# Reviewing antibody mutations against a Pseudomonas DUF6957 protein

This site on the DUF6957 domain-containing protein from Pseudomonas posed a mixed chemical problem. A helix presented exposed aromatic side chains, while the loops beside it offered acidic groups, a histidine and backbone hydrogen-bonding partners. An antibody Fv had to cover the oily surface while satisfying the polar groups next to it.

Target sequence: MNLAGLVELLSGGERLPGCELAHSDAVALVGFYFPGRAYCLVADWTVVDIAVSPRQLKAVVRRGVTPTLVNALCVIHDSKGRFPRGHWVRTSLGVSFTHDCLFETKNTVYVLMGPGRRVRTDLDVAQSLY

Starting Fv: VH: QVQLQESGPGLVKPSETLSLTCTVSGFPVSNYTLHWVRQAPGKGLEWLGVINHVAQTLYNTPFTSRLTISVDTSKNQFSLKLSSVTAADTAVYYCAREDSEALGHWGQGTLVTVSS VL: EIVLTQSPDFQSVTPKEKVTITCRASQSVGYSLHWYQQKPDQSPKLLIKHASELESGIPSRFSGSGSGTDFTLTINSLEAEDAATYYCQQSKALPYTFGQGTKLEIK

Folding the sequences together gives this model.
Amino acid sequence: MNLAGLVELLSGGERLPGCELAHSDAVALVGFYFPGRAYCLVADWTVVDIAVSPRQLKAVVRRGVTPTLVNALCVIHDSKGRFPRGHWVRTSLGVSFTHDCLFETKNTVYVLMGPGRRVRTDLDVAQSLY
Amino acid sequence: QVQLQESGPGLVKPSETLSLTCTVSGFPVSNYTLHWVRQAPGKGLEWLGVINHVAQTLYNTPFTSRLTISVDTSKNQFSLKLSSVTAADTAVYYCAREDSEALGHWGQGTLVTVSS
Amino acid sequence: EIVLTQSPDFQSVTPKEKVTITCRASQSVGYSLHWYQQKPDQSPKLLIKHASELESGIPSRFSGSGSGTDFTLTINSLEAEDAATYYCQQSKALPYTFGQGTKLEIK
């Protein structure tokens, strides 16, 4: 267990502005760039970059993803009703991150509402939260 | 290998409709977000509108009543129609492809002059 | 609508000098700001995306910095071929908007 890495994951990192749009405008944005896709508005989010070896990086890139996920403490609205309001979510690995707030995974586009954080951590620290 | 090419009449009469086509190669129009941008002689760039991969459109506010952007996937083209033109619509018109929010590929541009 | 204001509008420059161009947004655009170069009678060309990411094939003398509302394009050791008009563009919100442009000429 890397205790310093755990402290960084829970409270450290770079602050990011996220989506500063009103809810309806954020929905319009994600609907335009990802039409027909399931989306989920979230608050109190952290983008987690997982430190990987060059070999591991090549492996994730070949799968069409990046070594990045989002932890979010508060679901605001899930377009498909899969995640109840106020529940937390940990995403799968991201495909893309655009417009400072649209975090695309293979199944869902997460809209990162309001300010949040971005941290870098190693794989075992990221997994210890489970 | 990615190429975009604008085509259409270089001269359009006032009150008529300006009609342009962007022919693309190296990628299918159905997979990208595609933009029209114009530039009046000696002036800056003006964003006109965008079409996504399912043919939904968004137009810049001054153009919402006059502008139509459409796509023809069978010809790998997308098009611009601007109705009720005036001399103020004289410009070089560019088509462009969006790559991760930025306009990474542009056509060469075509000058359209609005004159009697 | 997000307005982008560039400074200066025009600058006459000598080769090998460092050149700085600024772009100010009327509201925060985060890192969703991009820089383009346009030479006379040519299409715009993407130089820098997401404030600081140099586009493939662009010389390393170009760099970008900033976030939020204040952004800078820097050309270290200007070359004669860099005479052009430079535009910033935001992608935070639709409609996308461009700055008014900064024209660089060689003395």
């Amino acid at each position: 267990m890397n205790l310093a890495g755990l402290v960084e994951l829970l409270s450290g990192g770079e602050r990011l502005p996220g989506c500063e749009l009103a809810h309806s405008d954020a929905v319009a944005l994600v609907g335009f760039y990802f039409p027909g896709r399931a989306y989920c508005l979230v608050a109190d989010w952290t983008v987690v970059d997982i430190a990987v070896s060059p070999r591991q990086l090549k492996a994730v890139v070949r799968r069409g993803v990046t070594p990045t996920l989002v932890n979010a403490l508060c679901v605001i609205h899930d377009s498909k009703g899969r995640f109840p309001r106020g529940h937390w979510v940990r995403t799968s690995l991201g495909v893309s991150f655009t417009h400072d707030c649209l975090f695309e995974t293979k199944n869902t586009v997460y809209v990162l509402m309001g300010p949040g954080r971005r941290v870098r951590t190693d794989l075992d620290v990221a997994q210890s939260l489970y | 290998q990615v190429q975009l090419q604008e085509s259409g009449p270089g001269l359009v009469k006032p009150s008529e409709t300006l009609s342009l086509t962007c022919t693309v190669s190296g990628f299918p129009v159905s997979n990208y977000t595609l933009h029209w941008v114009r530039q009046a002689p000696g002036k800056g760039l003006e964003w006109l509108g965008v079409i996504n991969h399912v043919a939904q459109t968004l137009y810049n506010t001054p153009f919402t009543s006059r502008l139509t952007i459409s796509v023809d996937t069978s010809k790998n083209q997308f098009s611009l129609k601007l109705s009720s033109v005036t001399a103020a619509d004289t410009a070089v018109y560019y088509c462009a492809r969006e790559d991760s929010e930025a306009l990474g590929h542009w056509g060469q541009g075509t000058l359209v002059t609005v004159s009697s | 609508e997000i307005v982008l204001t560039q400074s200066p509008d025009f600058q006459s420059v000598t080769p090998k000098e460092k050149v700085t161009i600024t772009c100010r947004a009327s509201q925060s655009v985060g890192y969703s700001l991009h820089w383009y170069q346009q030479k006379p009678d040519q299409s715009p060309k993407l130089l820098i995306k997401h404030a600081s990411e140099l586009e493939s094939g662009i010389p390393s003398r170009f760099s970008g910095s900033g976030s939020g509302t204040d952004f800078t394009l820097t050309i270290n050791s200007l070359e004669a071929e860099d005479a052009a008009t430079y535009y910033c563009q935001q992608s935070k919100a639709l409609p996308y908007t461009f700055g008014q442009g900064t024209k660089l000429e060689i003395k």

Every structure and binding effect here was computed, so however reasonable they seem, none is a measurement. Antibody residues carry H: for the heavy chain or L: for the light chain, and target residues have no prefix. Numbering is sequential along each chain. Each mutant was compared with its parent, the best design up to that point.

## H:L58V

H:Leu58, in CDR-H2, lay against the ring of Phe32. With valine there, predicted affinity was higher, and this mutant became the parent. H:Val58 touched the same ring, so the gain may have come from a better fit of the compact, β-branched side chain.

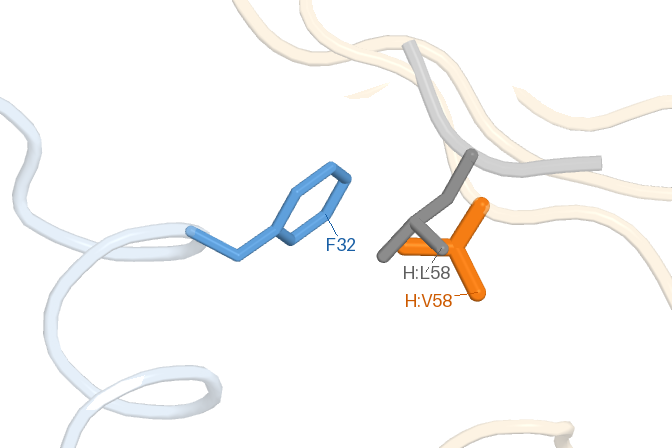
H:L58V beside Phe32, with the old side chain in gray, the new one in orange and the target in blue. Here and below, any dashes link polar atoms that lie close in one sampled model; a bond that most other predictions lack is treated as absent in the text.

## H:V58I and L:Y96Q

H:Val58 touched Phe32, and L:Tyr96 in CDR-L3 hydrogen-bonded to Tyr33. The pair was strongly favored by the calculation, and both mutations were carried forward.

H:Ile58 stayed on Phe32, whereas L:Gln96 only grazed Tyr33. In CDR-L1, L:Tyr31 left Glu14 and Leu16 to pack against Pro17 and Asp100, and L:Ser28 reached Glu20. Removing a bulky ring may have let the light chain settle differently, but neither mutation was tested alone.

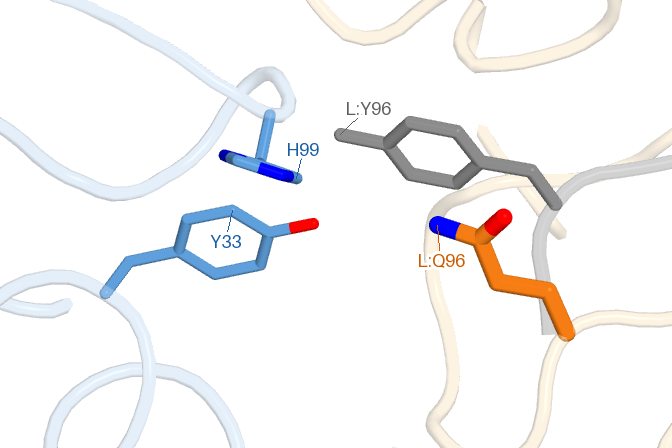
L:Y96Q with Tyr33 and His99 of the target.

## H:E101R and L:A93S

H:Glu101, in CDR-H3, rested on Thr98 and His99 and hydrogen-bonded to the His99 backbone. L:Ala93 brushed Leu21. Together the mutations were expected to reduce affinity sharply, and the parent stood.

H:Arg101 contacted Tyr33 and hydrogen-bonded to His99, but lost Thr98 and the backbone bond. L:Ser93 remained marginal. The charge reversal was the likelier cause, although it was not isolated.

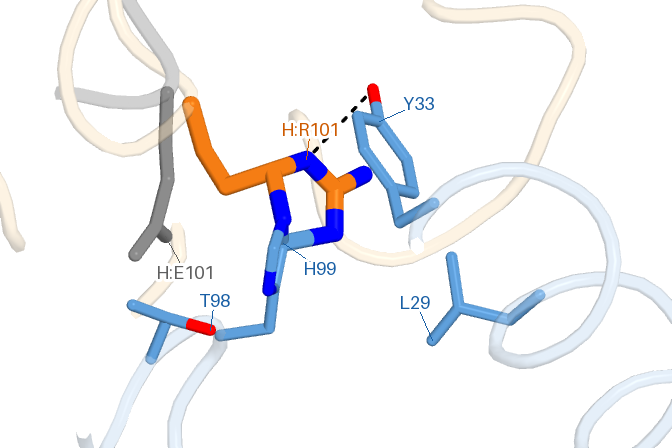
H:E101R among Leu29, Tyr33, Thr98 and His99.

## H:I58R

H:Ile58 helped cover Phe32. Arginine was inferior by the score and was dropped. It still reached the ring, but a flexible, charged side chain probably suited that nonpolar surface less well than a branched hydrocarbon.

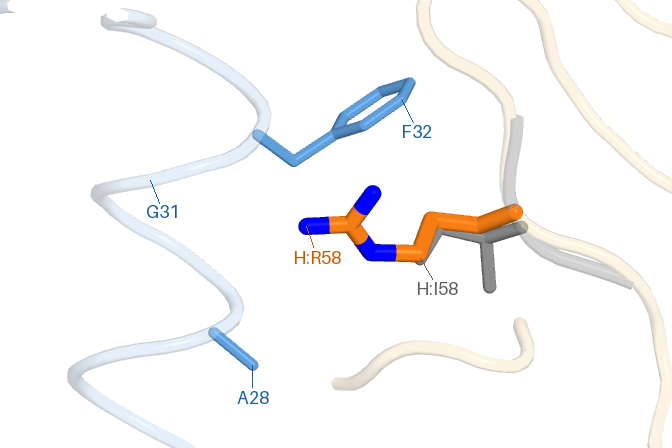
H:I58R near Ala28, Gly31 and Phe32.

## L:S32N

L:Ser32 hydrogen-bonded to Asp100 through both its backbone and its hydroxyl. Predicted affinity was about the same with asparagine, so the parent was retained. L:Asn32 leaned on His99 instead, and the salt bridge from L:Lys92 to Asp100 disappeared. Those polar links were apparently replaceable.

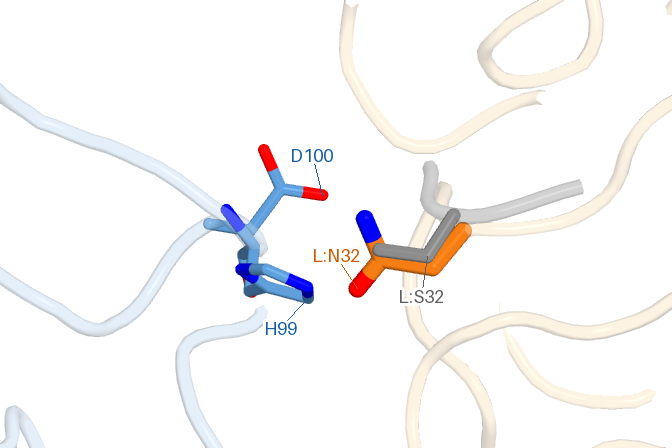
L:S32N next to His99 and Asp100.

## L:E55A

L:Glu55, in CDR-L2, had no consistent contact with the target. The calculation was indifferent to alanine, which was not adopted. It made no steady contact either, suggesting that the position lay outside the interface.

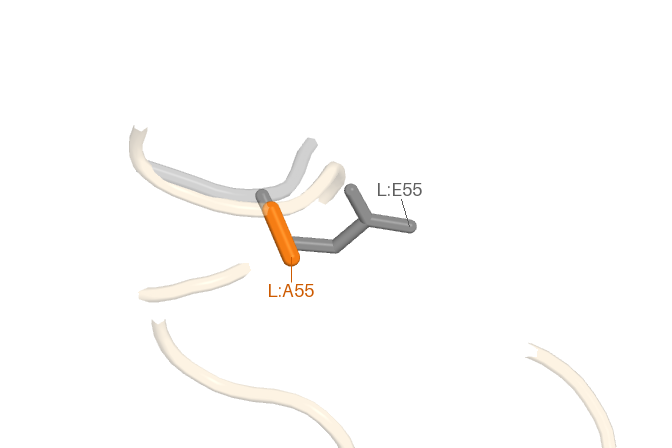
L:E55A, with no target residue near enough to draw.

## H:E98L and H:E101N

In CDR-H3, H:Glu98 packed against Tyr33 and hydrogen-bonded to it, while H:Glu101 held Thr98 and His99. Replacing both was expected to hurt badly, and neither mutation was kept.

The complex could not be modelled reliably, leaving the new contacts unknown. A leucine side chain cannot hydrogen-bond to Tyr33, which may have mattered, but the pair also removed both negative charges.

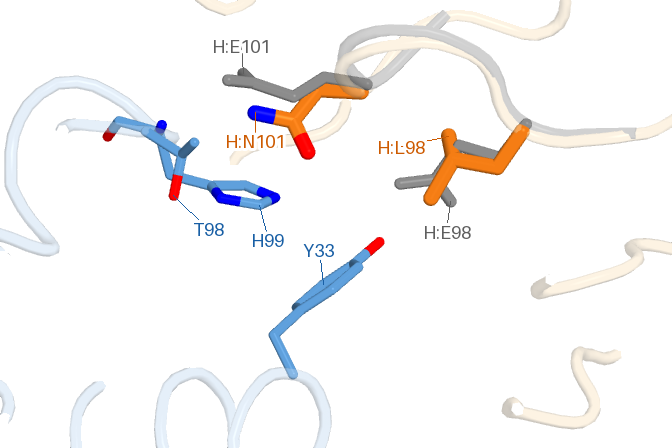
H:E98L and H:E101N laid onto the parent's pose, with Tyr33, Thr98 and His99.

## L:L94I

L:Leu94, in CDR-L3, sat against Leu29 and Phe32 on the helix. Its isomer gave much lower predicted affinity and was rejected.

L:Ile94 lost both contacts and only skimmed Tyr33. The heavy chain was affected too, as H:Glu98 released Tyr33 and H:Thr33 left Phe32. Branching closer to the backbone probably fitted poorly here and shifted the whole Fv.

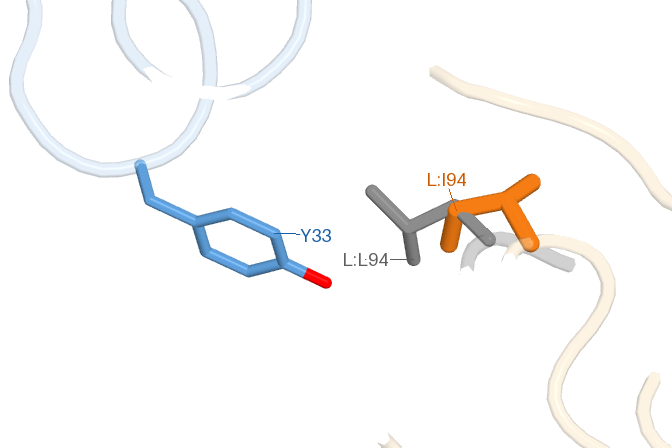
L:L94I beside Tyr33, with the parent laid onto the mutant's pose.

## H:V50F and L:G30F

H:Val50, in CDR-H2, packed against Phe32, and L:Gly30 in CDR-L1 lay just within reach of Pro17 and Asp100. This mutant was strongly disfavored by the calculation and was discarded. No trustworthy binding geometry emerged. Either new ring could have crowded a space that had held a small residue.

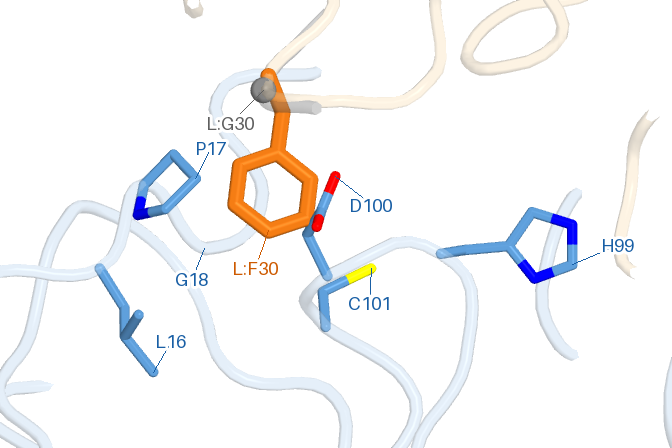
L:G30F laid onto the parent's pose, near Pro17, Gly18, His99 and Asp100.

## H:T57I

H:Thr57, in CDR-H2, made only glancing contact with Phe32. Isoleucine was far inferior by the score, so threonine stayed.

H:Ile57 was just as peripheral, yet H:Glu98 lost Tyr33 and H:Thr33 lost Phe32, while H:Gln56 moved onto Phe32. The pattern resembled that of L:L94I. Threonine may have supported the loop's shape, since its direct contacts did not explain the result.

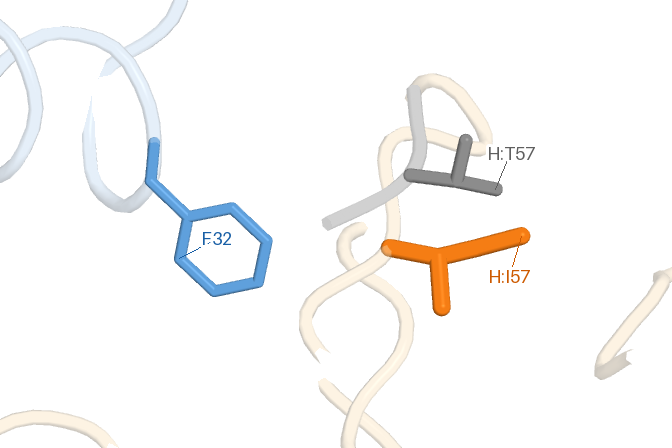
H:T57I alongside Phe32.

## H:V54I and H:E98F

H:Val54, in CDR-H2, touched Pro35, and H:Glu98 hydrogen-bonded to Tyr33. Predicted affinity was far lower for the pair, which was set aside.

Its placement on the target was too uncertain to read contacts from. Both mutants lacking H:Glu98 had now fared poorly, consistent with Tyr33 needing a polar partner, though each carried a second mutation.

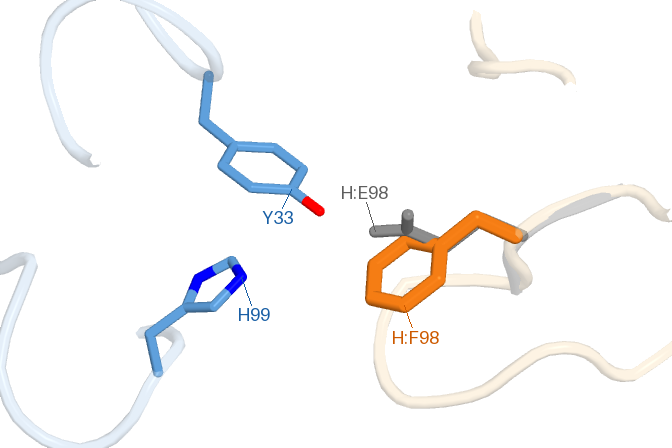
H:E98F laid onto the parent's pose, with Tyr33 and His99.

## L:G30N

L:Gly30 made faint contact with Pro17 and Asp100. Asparagine was expected to reduce affinity greatly and was not kept.

L:Asn30 packed against both residues and hydrogen-bonded to the Gly18 backbone. However, L:Lys92 lost its own bond to Gly18 and its salt bridge, and L:Tyr31 came off Pro17. The added side chain seemed to gain contacts at its neighbors' expense.

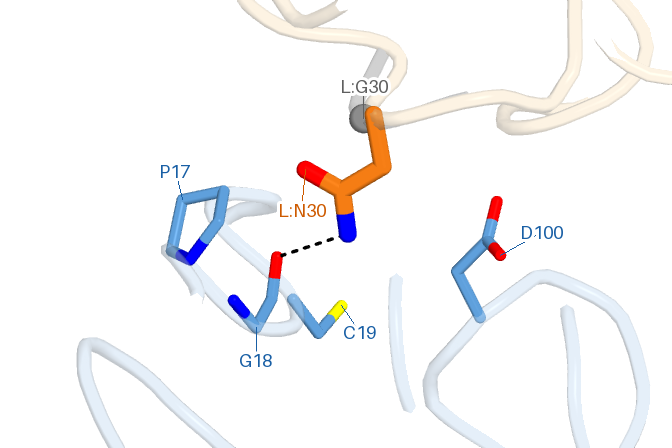
L:G30N with Pro17, Gly18, Cys19 and Asp100.

## L:S32I and L:K92R

L:Ser32 hydrogen-bonded to Asp100. L:Lys92, in CDR-L3, bonded to the backbones of Gly18 and His99, touched Leu21 and formed a salt bridge with Asp100. The pair was expected neither to help nor to hurt, and the parent remained.

L:Ile32 packed against His99 and Asp100, while L:Arg92 preserved the lysine's contacts apart from the salt bridge. New packing may have offset the lost polar links.

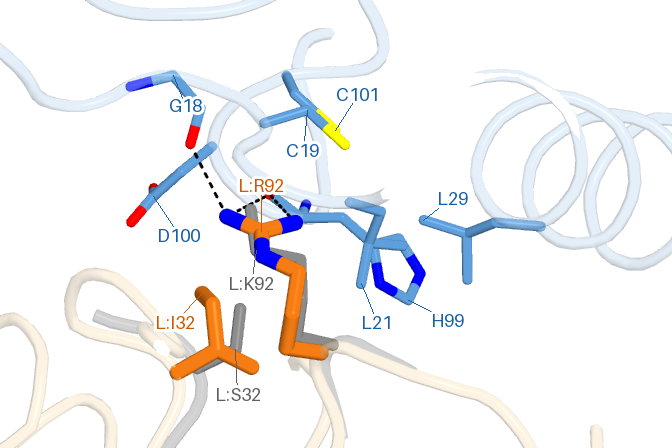
L:S32I and L:K92R near Gly18, Leu21, His99 and Asp100.

## H:N52H and L:L94F

H:Asn52, in CDR-H2, lay on Phe32 and hydrogen-bonded to its backbone. L:Leu94 touched Leu29 and Phe32. The combination was disfavored by the calculation and went no further.

L:Phe94 kept the leucine's partners and added Tyr33. H:His52 bonded to the backbone of Tyr33 instead of Phe32, and H:His53 and H:Val54 both left Pro35. The larger histidine may have displaced CDR-H2, though this pair alone could not establish that.

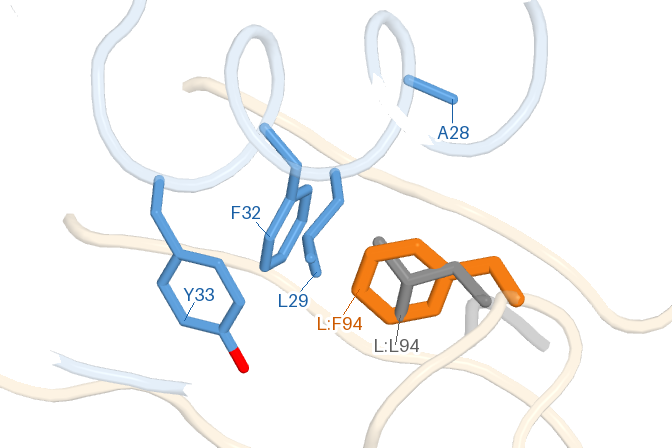
L:L94F with Ala28, Leu29, Phe32 and Tyr33.

## L:S32V and L:L94F

The parent still had L:Ser32 bonded to Asp100 and L:Leu94 against Leu29 and Phe32. These mutations were expected to enhance affinity, and the mutant became the new parent.

L:Val32 rested on His99 and Asp100, and L:Phe94 spanned Leu29, Phe32 and Tyr33. L:Lys92 gave up its salt bridge and gained contact with Cys19. Broader nonpolar packing plausibly explained the gain, although neither mutation could take sole credit. The result also cast more suspicion on H:N52H in the preceding mutant.

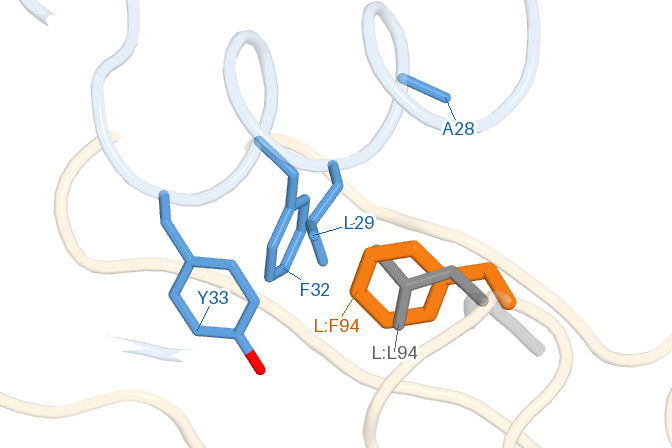
L:L94F beside the target's Ala28, Leu29, Phe32 and Tyr33.

## H:V50F and L:K92A

H:Val50 touched Phe32, while L:Lys92 lay along Cys19 and Leu21 and bonded to the Gly18 and His99 backbones. This mutant was far inferior by the score and was abandoned.

As with the earlier mutant containing H:V50F, no dependable pose was found. Crowding at Phe32 was a plausible cause, but so was removing the lysine that linked two target loops.

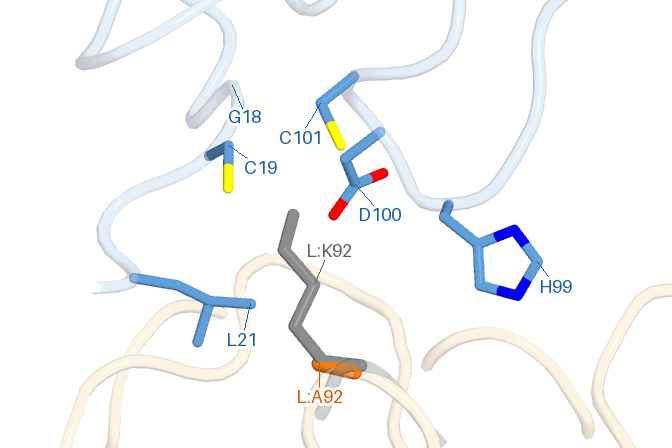
L:K92A laid onto the parent's pose, near Gly18, Cys19, Leu21 and His99.

## L:Y31F

L:Tyr31 packed against Pro17 and Asp100, and its backbone hydrogen-bonded to Asp100. Phenylalanine left predicted affinity essentially unchanged, and tyrosine was retained. The same contacts persisted, suggesting that the hydroxyl contributed little in this parent.

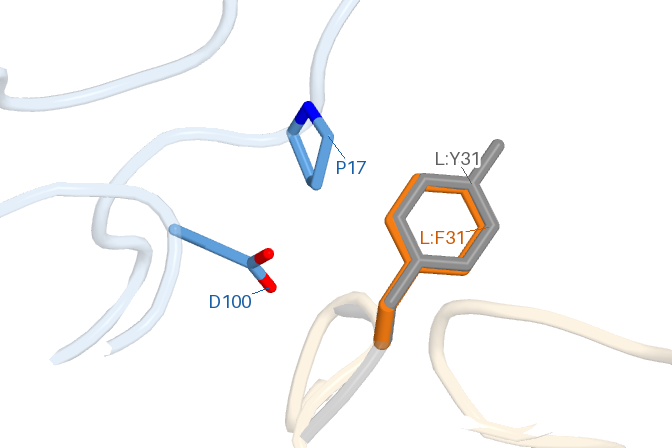
L:Y31F with Pro17 and Asp100.

## The design with H:L58I, L:S32V, L:L94F and L:Y96Q

The best design overall was the parent established by L:S32V and L:L94F, which also carried H:Ile58 and L:Gln96. Its predicted affinity was far higher than that of the starting Fv, and its interface was modelled with confidence.

Final Fv: VH: QVQLQESGPGLVKPSETLSLTCTVSGFPVSNYTLHWVRQAPGKGLEWLGVINHVAQTIYNTPFTSRLTISVDTSKNQFSLKLSSVTAADTAVYYCAREDSEALGHWGQGTLVTVSS VL: EIVLTQSPDFQSVTPKEKVTITCRASQSVGYVLHWYQQKPDQSPKLLIKHASELESGIPSRFSGSGSGTDFTLTINSLEAEDAATYYCQQSKAFPQTFGQGTKLEIK

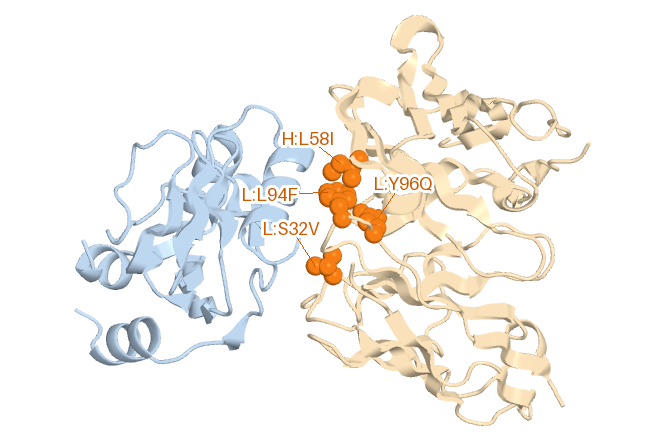
The whole final complex, with the target in pale blue, the Fv in pale orange and the side chains that differ from the start as orange spheres.

On the helix, the predictions favored a close-fitting nonpolar cover for Phe32, built from H:Thr33, H:Val50, a β-branched aliphatic residue at H:58, and leucine or phenylalanine at L:94. Phenylalanine did best when paired with L:Val32. Polar partners flanked this cover, with H:Asn52 on the Phe32 backbone and H:Glu98 on Tyr33, while H:His53 and H:Val54 rested on Pro35. Glutamine at L:96 was favored together with H:Ile58.

On the loops, the predictions favored H:Glu101 against Thr98 and His99, an aromatic ring at L:31, and a long hydrogen-bond donor, lysine or arginine, at L:92 to reach the Gly18 and His99 backbones. The salt bridge to Asp100 appeared dispensable, and L:32 accepted both polar and aliphatic side chains.

The clearest things to avoid were arginine at H:58, isoleucine at L:94 or H:57, and asparagine in place of L:Gly30. On the weaker evidence of paired mutations, the predictions also disfavored bulk at H:50, H:52 or L:30, truncation of L:Lys92, and replacement of either CDR-H3 glutamate.